# Reading a Binder Interface on HutD, One Edit at a Time

How does a small protein hold a surface that is greasy in the middle and charged around it? That is the problem posed by this face of the HutD protein from Pectinatus. Its exposed strands offer isoleucine, alanine and phenylalanine side chains, which favor nonpolar partners. Close by sit several aspartates and glutamates, which favor positive charge, and a loop that offers backbone groups for hydrogen bonding. The binder is a minibinder of 67 residues, and it meets this face with two strands, a loop and a helix.

Target sequence: MSAKIISAAECPVAEWGGGTTTQLYIWPHNSQYKDRSFKLRLSSATVTTNVSQFTELTGIDRILMSLDNVITLIHNGQETIKLMPFTAHFFDGADKTISYGCCTDFNVMLKHGAYKNAELFTDDSKNFVLETDCDYFIYVVAGKYKIVDGCKELTLCAGKLLHLDGHSASTVISTVESAKIVICKIEW

Starting design: MKEVSVKLRAKFPDGGRLRVEQRYEGNRLTISVRVTLDELSPADLAVYRATRREAARRVERLREALS

The predicted pose of the binder on its target:
Amino acid sequence: MSAKIISAAECPVAEWGGGTTTQLYIWPHNSQYKDRSFKLRLSSATVTTNVSQFTELTGIDRILMSLDNVITLIHNGQETIKLMPFTAHFFDGADKTISYGCCTDFNVMLKHGAYKNAELFTDDSKNFVLETDCDYFIYVVAGKYKIVDGCKELTLCAGKLLHLDGHSASTVISTVESAKIVICKIEW
Amino acid sequence: MKEVSVKLRAKFPDGGRLRVEQRYEGNRLTISVRVTLDELSPADLAVYRATRREAARRVERLREALS
Repeated sequence: MSAKIISAAECPVAEWGGGTTTQLYIWPHNSQYKDRSFKLRLSSATVTTNVSQFTELTGIDRILMSLDNVITLIHNGQETIKLMPFTAHFFDGADKTISYGCCTDFNVMLKHGAYKNAELFTDDSKNFVLETDCDYFIYVVAGKYKIVDGCKELTLCAGKLLHLDGHSASTVISTVESAKIVICKIEW
Repeated sequence: MKEVSVKLRAKFPDGGRLRVEQRYEGNRLTISVRVTLDELSPADLAVYRATRREAARRVERLREALS
């Protein structure tokens, strides 16, 4: 199992007029958000204004989850979405999107056509099967998350992102202490 | 636990096919994309975007109807 722990507190932060965005992960690692040269970008934003407009990201699929508050999204002045906490919502990055309400969120950004499957969810399972050729990202929102991989134990606090990259064989991870987490699974 | 799923298919202007599935199982969102064309022109990408957007719209309507 190849595992990396990424601390949000050590990640790049961009300030914008309505909040801050922490870039938790970007791939390829030398790609950039501004020119949309990435295939995958994970971020968490703290939105401190009651109304904000998302950057339009042509060529990008987006999945958004609020980690605390209900927010309302209006896409292209036509579609209204009431987004409950810990509910994943897919939309096209090229949409003109207005967001109402303050929140802390989790964003998955994927280049169109670069992936076979993308999943975003919370999990309360005691056993977690890692499939071959998939990348898993586990973000700890609250509490202390403990897992074991046979003889190896990992403990992660809130604000940690665990990246488990693809394996040649399936691996089972046991959760021995659960927390509020968000799981993103990508199959390329 | 409620499950909603939308599967859409489209043909690209340059040939090949697109299959998109968007599914919720409880709070788990799954998006599956299959493309049988190696390179997508701007016209092919427009079909990709329209198909993905329509799948998302239908899933949301189904989730609201079942809530």

All structures and binding outcomes here are computed from predicted interfaces; nothing has been measured in a laboratory.

In the starting model, the binder's Leu29 and Ile31 cover the target's Ile63, and Ile31 also reaches the target's Phe90. Binder Arg28 pairs with target Glu119, and binder Arg53 with target Asp92 and Asp95. Binder Tyr48 bonds to target Asp61. Each candidate below changes one or two binder residues in the best design so far.

## Candidate 1: positions 35 and 36

Q: In the binder's loop, Val35 and Thr36 have no steady contact with the target. What happens with arginine in place of Val35 and valine in place of Thr36?

A: The pair is predicted to boost binding by a large margin, and both edits are carried forward. Arg35 now hydrogen-bonds to the backbone of target Gly113, while Val36 still touches nothing steadily. On the helix, Tyr48 newly packs against target Asp61 and Arg49 forms a salt bridge with target Asp92. A polar, charged side chain probably suits this loop better than valine, but the edits came together, so neither can claim the gain.

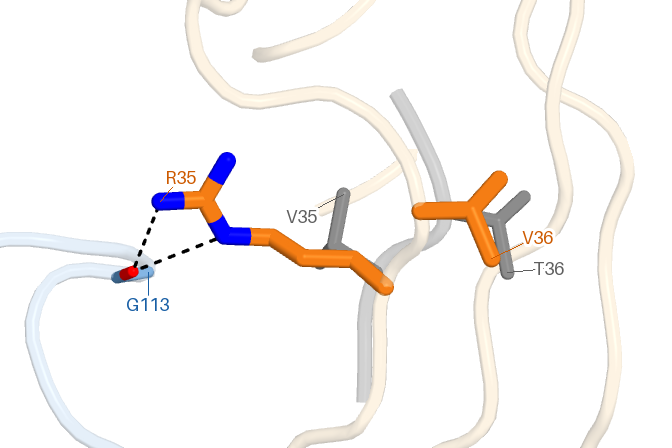
Arginine in place of Val35 and valine in place of Thr36, with the old side chains in gray, the new ones in orange and target Gly113 in blue. In every panel, a dashed line is a polar contact in that particular model; the description keeps to bonds found in a majority of the models.

## Candidate 2: position 53

Q: Arg53, on the binder's helix, forms salt bridges with target Asp92 and Asp95 and packs against Asp92. What does histidine in place of Arg53 do?

A: This candidate is predicted to bind far more weakly, so the best design so far keeps Arg53. Both salt bridges vanish, and His53 merely grazes target Glu79 and Asp95. Tyr48 also loses its packing on target Asp61. The likely reason is charge: histidine is smaller than arginine and mostly neutral at ordinary pH, a poor substitute beside two aspartates.

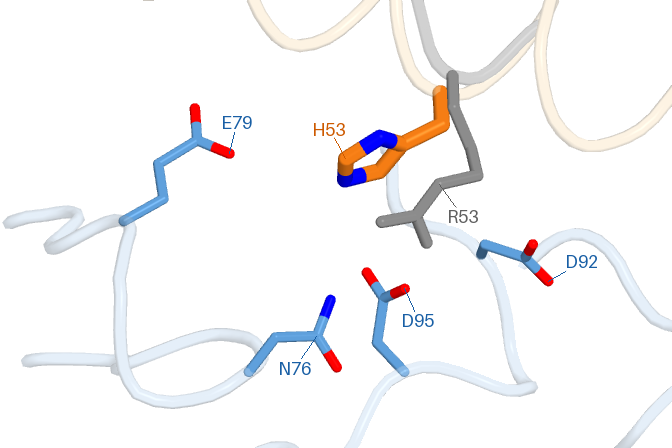
Histidine in place of Arg53, shown with target Asn76, Glu79, Asp92 and Asp95.

## Candidate 3: positions 7 and 56

Q: Lys7, on the binder's first strand, has no steady target contact, while Ala56, on the helix, packs on target Phe90. What do glutamine in place of Lys7 and arginine in place of Ala56 do?

A: Predicted binding is essentially unchanged, and the best design so far stays as it was. Gln7 still touches nothing steadily. Arg56 gains a salt bridge with target Glu79, a hydrogen bond to the backbone of Phe90, and packing on Phe90 and Phe91. Meanwhile, Tyr24 loses its packing on target Ala88, and Glu60 loses its packing on Ile81. Those losses may offset the new contacts.

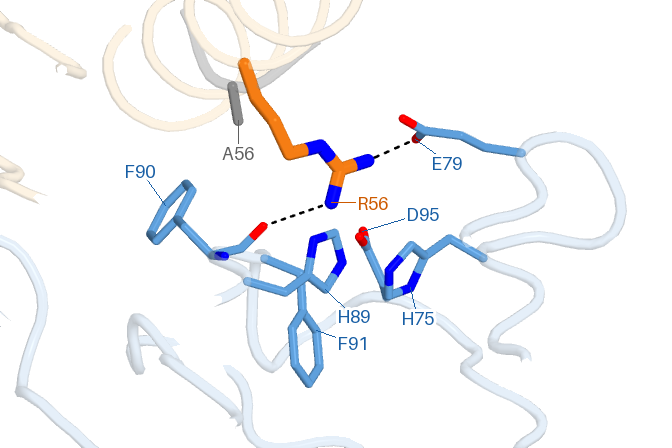
Arginine in place of Ala56, shown with target His75, Glu79, His89, Phe90, Phe91 and Asp95.

## Candidate 4: position 34

Q: Arg34 lies in the binder's loop, without a steady target contact. What does glycine in place of Arg34 do?

A: The edit outperforms the best design so far in silico, by a clear margin, and is carried forward. Gly34 has no steady side-chain contact either; the visible change is at its neighbor Val36, which now packs on target Ala114, Tyr115 and Lys116. Perhaps losing a large side chain lets the loop settle closer, though the contacts alone cannot prove it.

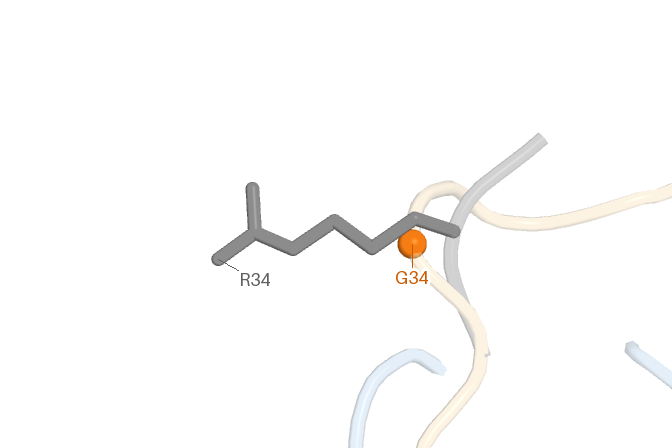
Glycine in place of Arg34; no target residue is close enough to be drawn.

## Candidate 5: positions 27 and 49

Q: Asn27, in a binder loop, packs on target Thr122 and hydrogen-bonds to its backbone. Arg49, on the helix, forms a salt bridge with target Asp92 and packs on His112. What follows from glutamine in place of Asn27 and histidine in place of Arg49?

A: The pair is predicted to destabilize the complex severely, and neither edit is kept. Gln27 actually finds many partners around target Pro85, Phe86, Thr87 and Ala88. His49 still hydrogen-bonds to Asp92 and packs on His112, but the salt bridge is gone. Tyr48 loses its packing on target Gly113 and its hydrogen bond to Tyr115. Weaker charge pairing at position 49 may contribute, but the two edits cannot be separated.

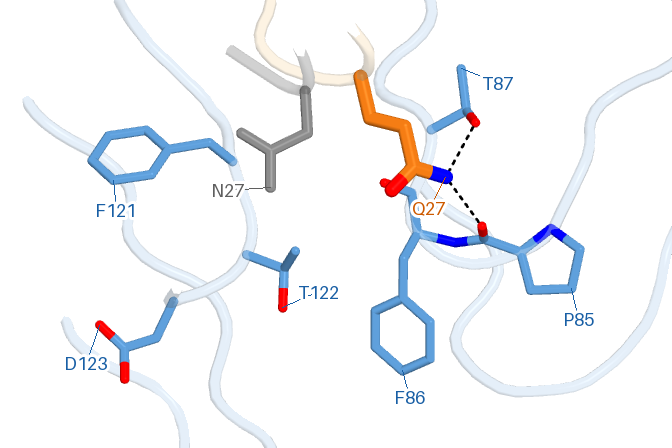
Glutamine in place of Asn27, shown with target Pro85, Phe86, Thr87, Phe121, Thr122 and Asp123.

## Candidate 6: positions 29 and 36

Q: Leu29, on the binder's third strand, packs on target Ile63, Ala88 and Phe90, and its backbone bonds to that of Leu120. Val36 packs on target Ala114, Tyr115 and Lys116. What happens with asparagine in place of Leu29 and leucine in place of Val36?

A: Predicted binding is reduced drastically, and the best design so far is unchanged. The model does not place this candidate reliably on the target, so its new contacts cannot be read. A polar asparagine is a plausible misfit among Ile63, Ala88 and Phe90, but the leucine edit came with it and may share the blame.

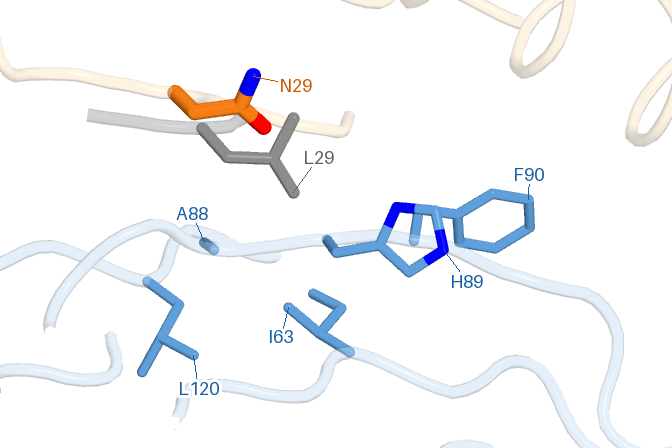
Asparagine in place of Leu29, laid onto the earlier design's pose, with target Ile63, Ala88, His89, Phe90 and Leu120.

## Candidate 7: positions 52 and 60

Q: On the binder's helix, Arg52 packs on target Phe90 and Glu60 packs on target Ile81. What do methionine in place of Arg52 and arginine in place of Glu60 do?

A: The candidate is predicted to bind more tightly, by a clear margin, and both edits are carried forward. Met52 still packs on Phe90. Arg60 forms a salt bridge with target Glu79, packs on Ile81 and His89, and hydrogen-bonds to the backbone of Phe90. Asn27 also gains contacts with Phe86 and Thr87, while Leu29 gives up Ile63, Ile31 gives up Ala118 and Val36 gives up Lys116. Which edit matters more is open at this point.

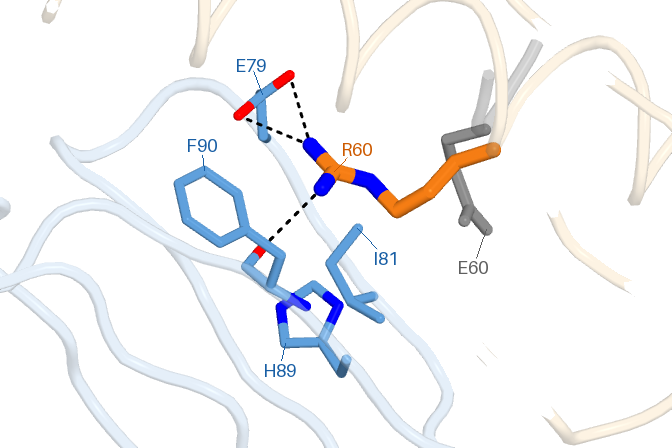
Arginine in place of Glu60, shown with target Glu79, Ile81, His89 and Phe90.

## Candidate 8: position 60

Q: Arg60 now has its salt bridge, its packing and its backbone hydrogen bond. What does serine in place of Arg60 do?

A: Predicted binding stays about level, so Arg60 remains. Ser60 has no steady target contact, meaning every interaction Arg60 made is lost at no visible cost. Those contacts therefore seem to contribute little to the prediction, perhaps because they lie on a polar, adaptable part of the interface.

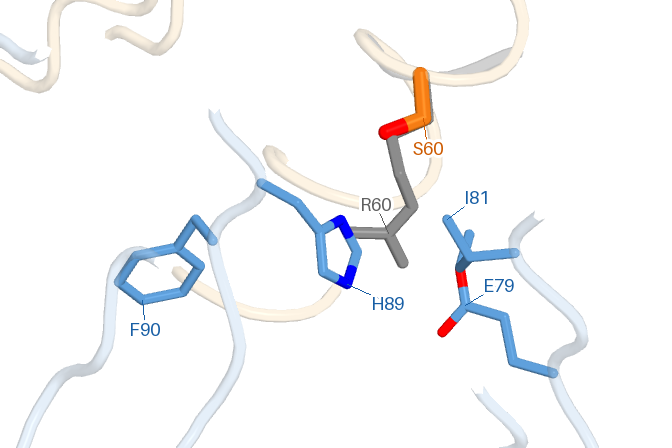
Serine in place of Arg60, shown with target Glu79, Ile81, His89 and Phe90.

## Candidate 9: positions 29 and 49

Q: Leu29 packs on target Ala88 and Phe90, and Arg49 again pairs with Asp92 and packs on His112. What do tyrosine in place of Leu29 and histidine in place of Arg49 do?

A: The pair underperforms the best design so far in silico, plainly though not drastically, and is set aside. Tyr29 keeps Leu29's listed contacts, including the backbone bond to Leu120. His49 swaps the salt bridge with Asp92 for a hydrogen bond and packing, and loses His112. Tyr24 also loses its packing on Ala88. The lost charge pairing is a reasonable suspect, but the bulkier Tyr29 cannot be cleared.

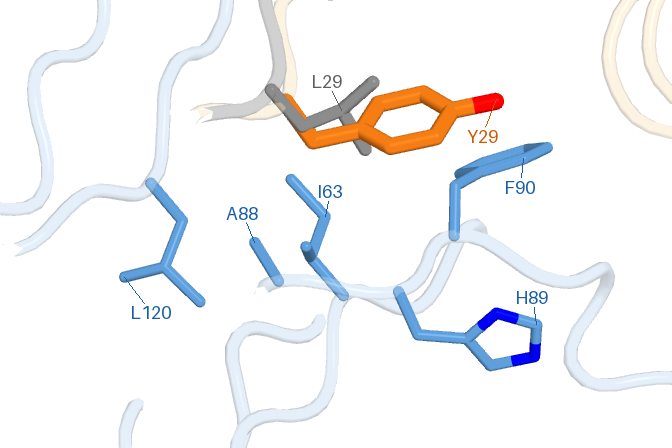
Tyrosine in place of Leu29, shown with target Ile63, Ala88, His89, Phe90 and Leu120.

## Candidate 10: positions 30 and 36

Q: Thr30, on the third strand, packs on target Glu119, and Val36 packs on Ala114 and Tyr115. What does isoleucine in place of both Thr30 and Val36 do?

A: Predicted binding is about the same, and neither edit is carried forward. Ile30 still packs on Glu119. Ile36 keeps Tyr115, gives up Ala114 and picks up Lys116 and Trp188, while Ile31 loses its packing on Tyr115. Isoleucine and valine are similar nonpolar side chains, which fits the small effect.

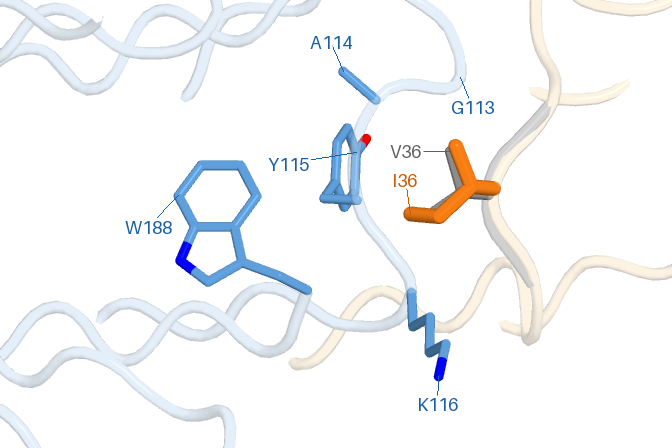
Isoleucine in place of Val36, shown with target Gly113, Ala114, Tyr115, Lys116 and Trp188.

## Candidate 11: position 60

Q: What does glutamate in place of Arg60 do, now that methionine occupies position 52?

A: Predicted binding barely moves, and Arg60 stays. Glu60 packs on target Ile81 and hydrogen-bonds to His89, without the salt bridge to Glu79. Arg57 now packs on Glu79 and Leu29 on His89, while Ile31 loses Ile63. This candidate differs from the design before candidate 7 only by Met52, which suggests that Met52 accounts for most of that earlier gain. An uncharged, nonpolar side chain may simply suit Phe90 better than arginine.

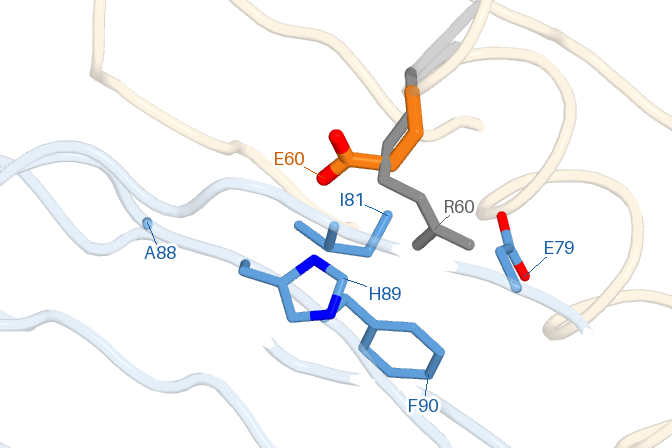
Glutamate in place of Arg60, shown with target Glu79, Ile81, Ala88, His89 and Phe90.

## Candidate 12: positions 33 and 45

Q: Val33, in the loop, packs on target Tyr115 and shares a backbone hydrogen bond with Lys116. Leu45, on the helix, packs on His112. What do proline in place of Val33 and glutamate in place of Leu45 do?

A: The candidate is predicted to match the best design so far, which is retained. Pro33 keeps Tyr115 but loses the backbone bond. Glu45 packs on His112 and adds a hydrogen bond to it. Tyr48 loses its contacts with Gly113, and Arg49 now packs on Asp92 without a salt bridge. Gains and losses may cancel, but the contacts do not settle it.

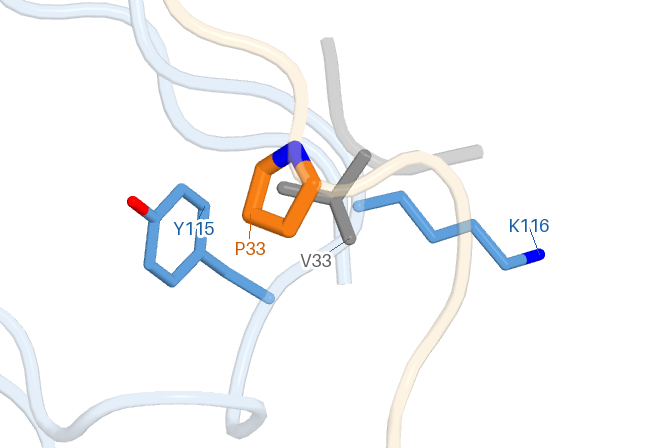
Proline in place of Val33, shown with target Tyr115 and Lys116.

## Candidate 13: position 35

Q: In the current model, Arg35 only skims target Gly113, Tyr115 and Lys116. What does lysine in place of Arg35 do?

A: Predicted binding holds steady, and Arg35 is kept. Lys35 skims the same three residues. Both side chains are long and positively charged, so a close match is unsurprising.

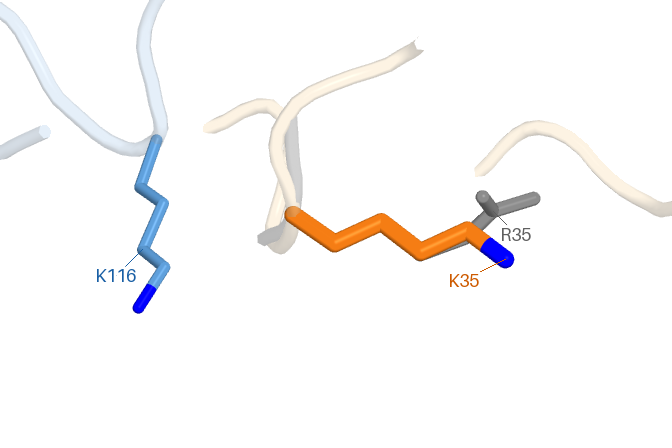
Lysine in place of Arg35, shown with target Lys116.

## Candidate 14: positions 38 and 53

Q: Asp38, in the loop, has no steady target contact, while Arg53 packs on target Asp92 and forms a salt bridge with Asp95. What do tryptophan in place of Asp38 and tyrosine in place of Arg53 do?

A: The pair is predicted to diminish binding severely, and both edits are dropped. The model offers no dependable placement, so the new contacts are unknown. Tyrosine lacks the positive charge that Arg53 presents to the aspartates, which agrees with the histidine result, but the tryptophan may also do harm.

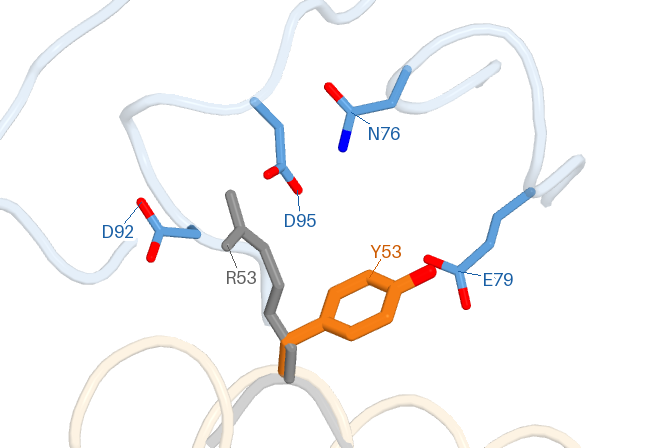
Tyrosine in place of Arg53, laid onto the earlier design's pose, with target Asn76, Glu79, Asp92 and Asp95.

## Candidate 15: position 37

Q: Leu37, in the loop, packs on target Gly113 and shares a backbone hydrogen bond with it. What does phenylalanine in place of Leu37 do?

A: No real change in binding is predicted, and Leu37 stays. Phe37 keeps both contacts, though Ile31 loses its packing on Tyr115. One nonpolar side chain replaces another here, and glycine offers no side chain to tell them apart.

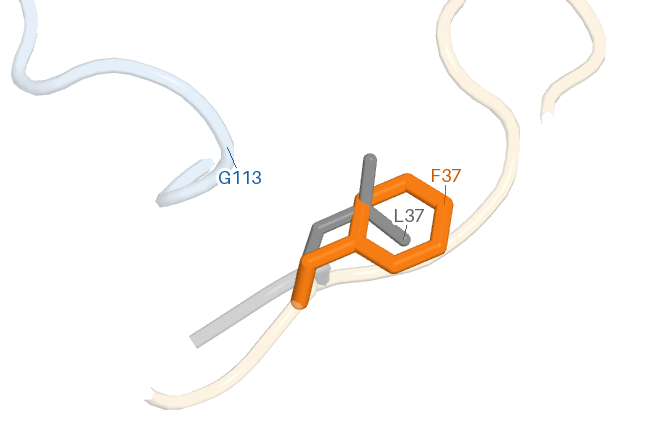
Phenylalanine in place of Leu37, shown with target Gly113.

## Candidate 16: position 32

Q: Ser32, on the third strand, hydrogen-bonds to target Asn117. What does tryptophan in place of Ser32 do?

A: The candidate is predicted to perform on a par with the best design so far, which is not replaced. Trp32 loses the hydrogen bond and only brushes Lys116 and Asn117, and Val33 loses its packing on Tyr115. Why these losses cost so little is not clear from the contacts.

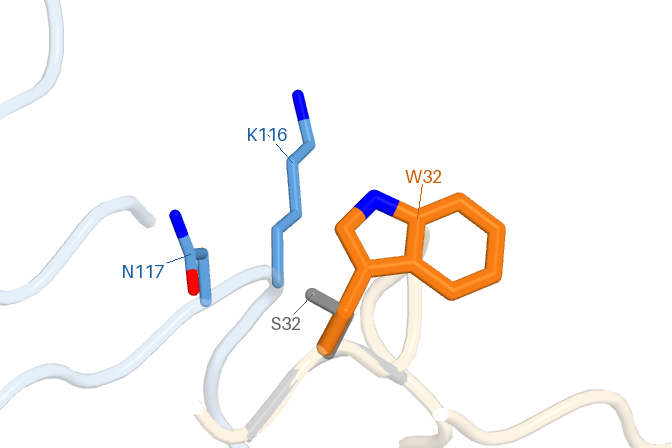
Tryptophan in place of Ser32, shown with target Lys116 and Asn117.

## The overall best design

The overall best is candidate 7, which carries Gly34, Arg35, Val36, Met52 and Arg60. It is predicted to bind far more tightly than the starting design, and its modelled interface is confident.

Final design: MKEVSVKLRAKFPDGGRLRVEQRYEGNRLTISVGRVLDELSPADLAVYRATMREAARRVRRLREALS

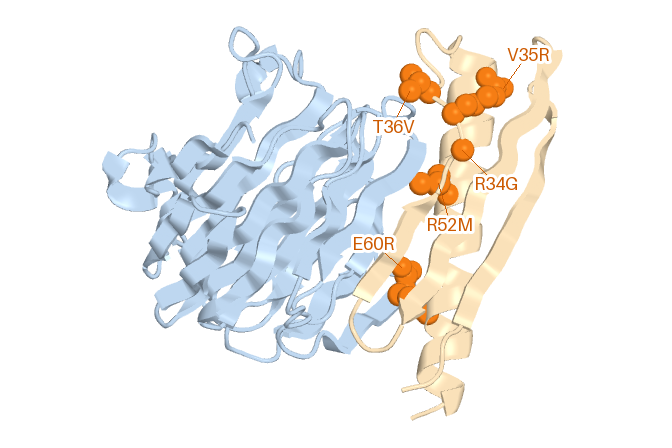
The whole final complex, with the target in pale blue, the binder in pale orange and the side chains that differ from the start as orange spheres.

## What this target wants from a binder

The predictions favor a positive charge at binder position 53, facing target Asp92 and Asp95. Histidine alone fails badly there, and tyrosine fails within a pair. Arginine also looks preferable at position 49, near Asp92: both candidates with histidine there do worse, though each carried a second edit.

Beside target Ala88 and Phe90, the predictions favor nonpolar side chains. Leucine at position 29 is the safest choice, since asparagine and tyrosine both appear in losing pairs, and methionine at position 52 seems better than arginine. Where the loop meets target Gly113 to Lys116, glycine at position 34 helps on its own. Arginine or lysine serves equally at position 35, and valine or isoleucine looks acceptable at position 36; leucine there was tried only in a failing pair.

Other positions are more forgiving. Position 60 accepts arginine, serine or glutamate, so a new salt bridge is no guarantee of a predicted gain. Positions 32 and 37 each tolerate the one replacement tried. Gln22, Arg28, Ile31 and Tyr48 also touch the target but were never changed, so their importance remains untested.

The main things to avoid, then, are removing the positive charge at position 53 and, more tentatively, placing a polar side chain at position 29.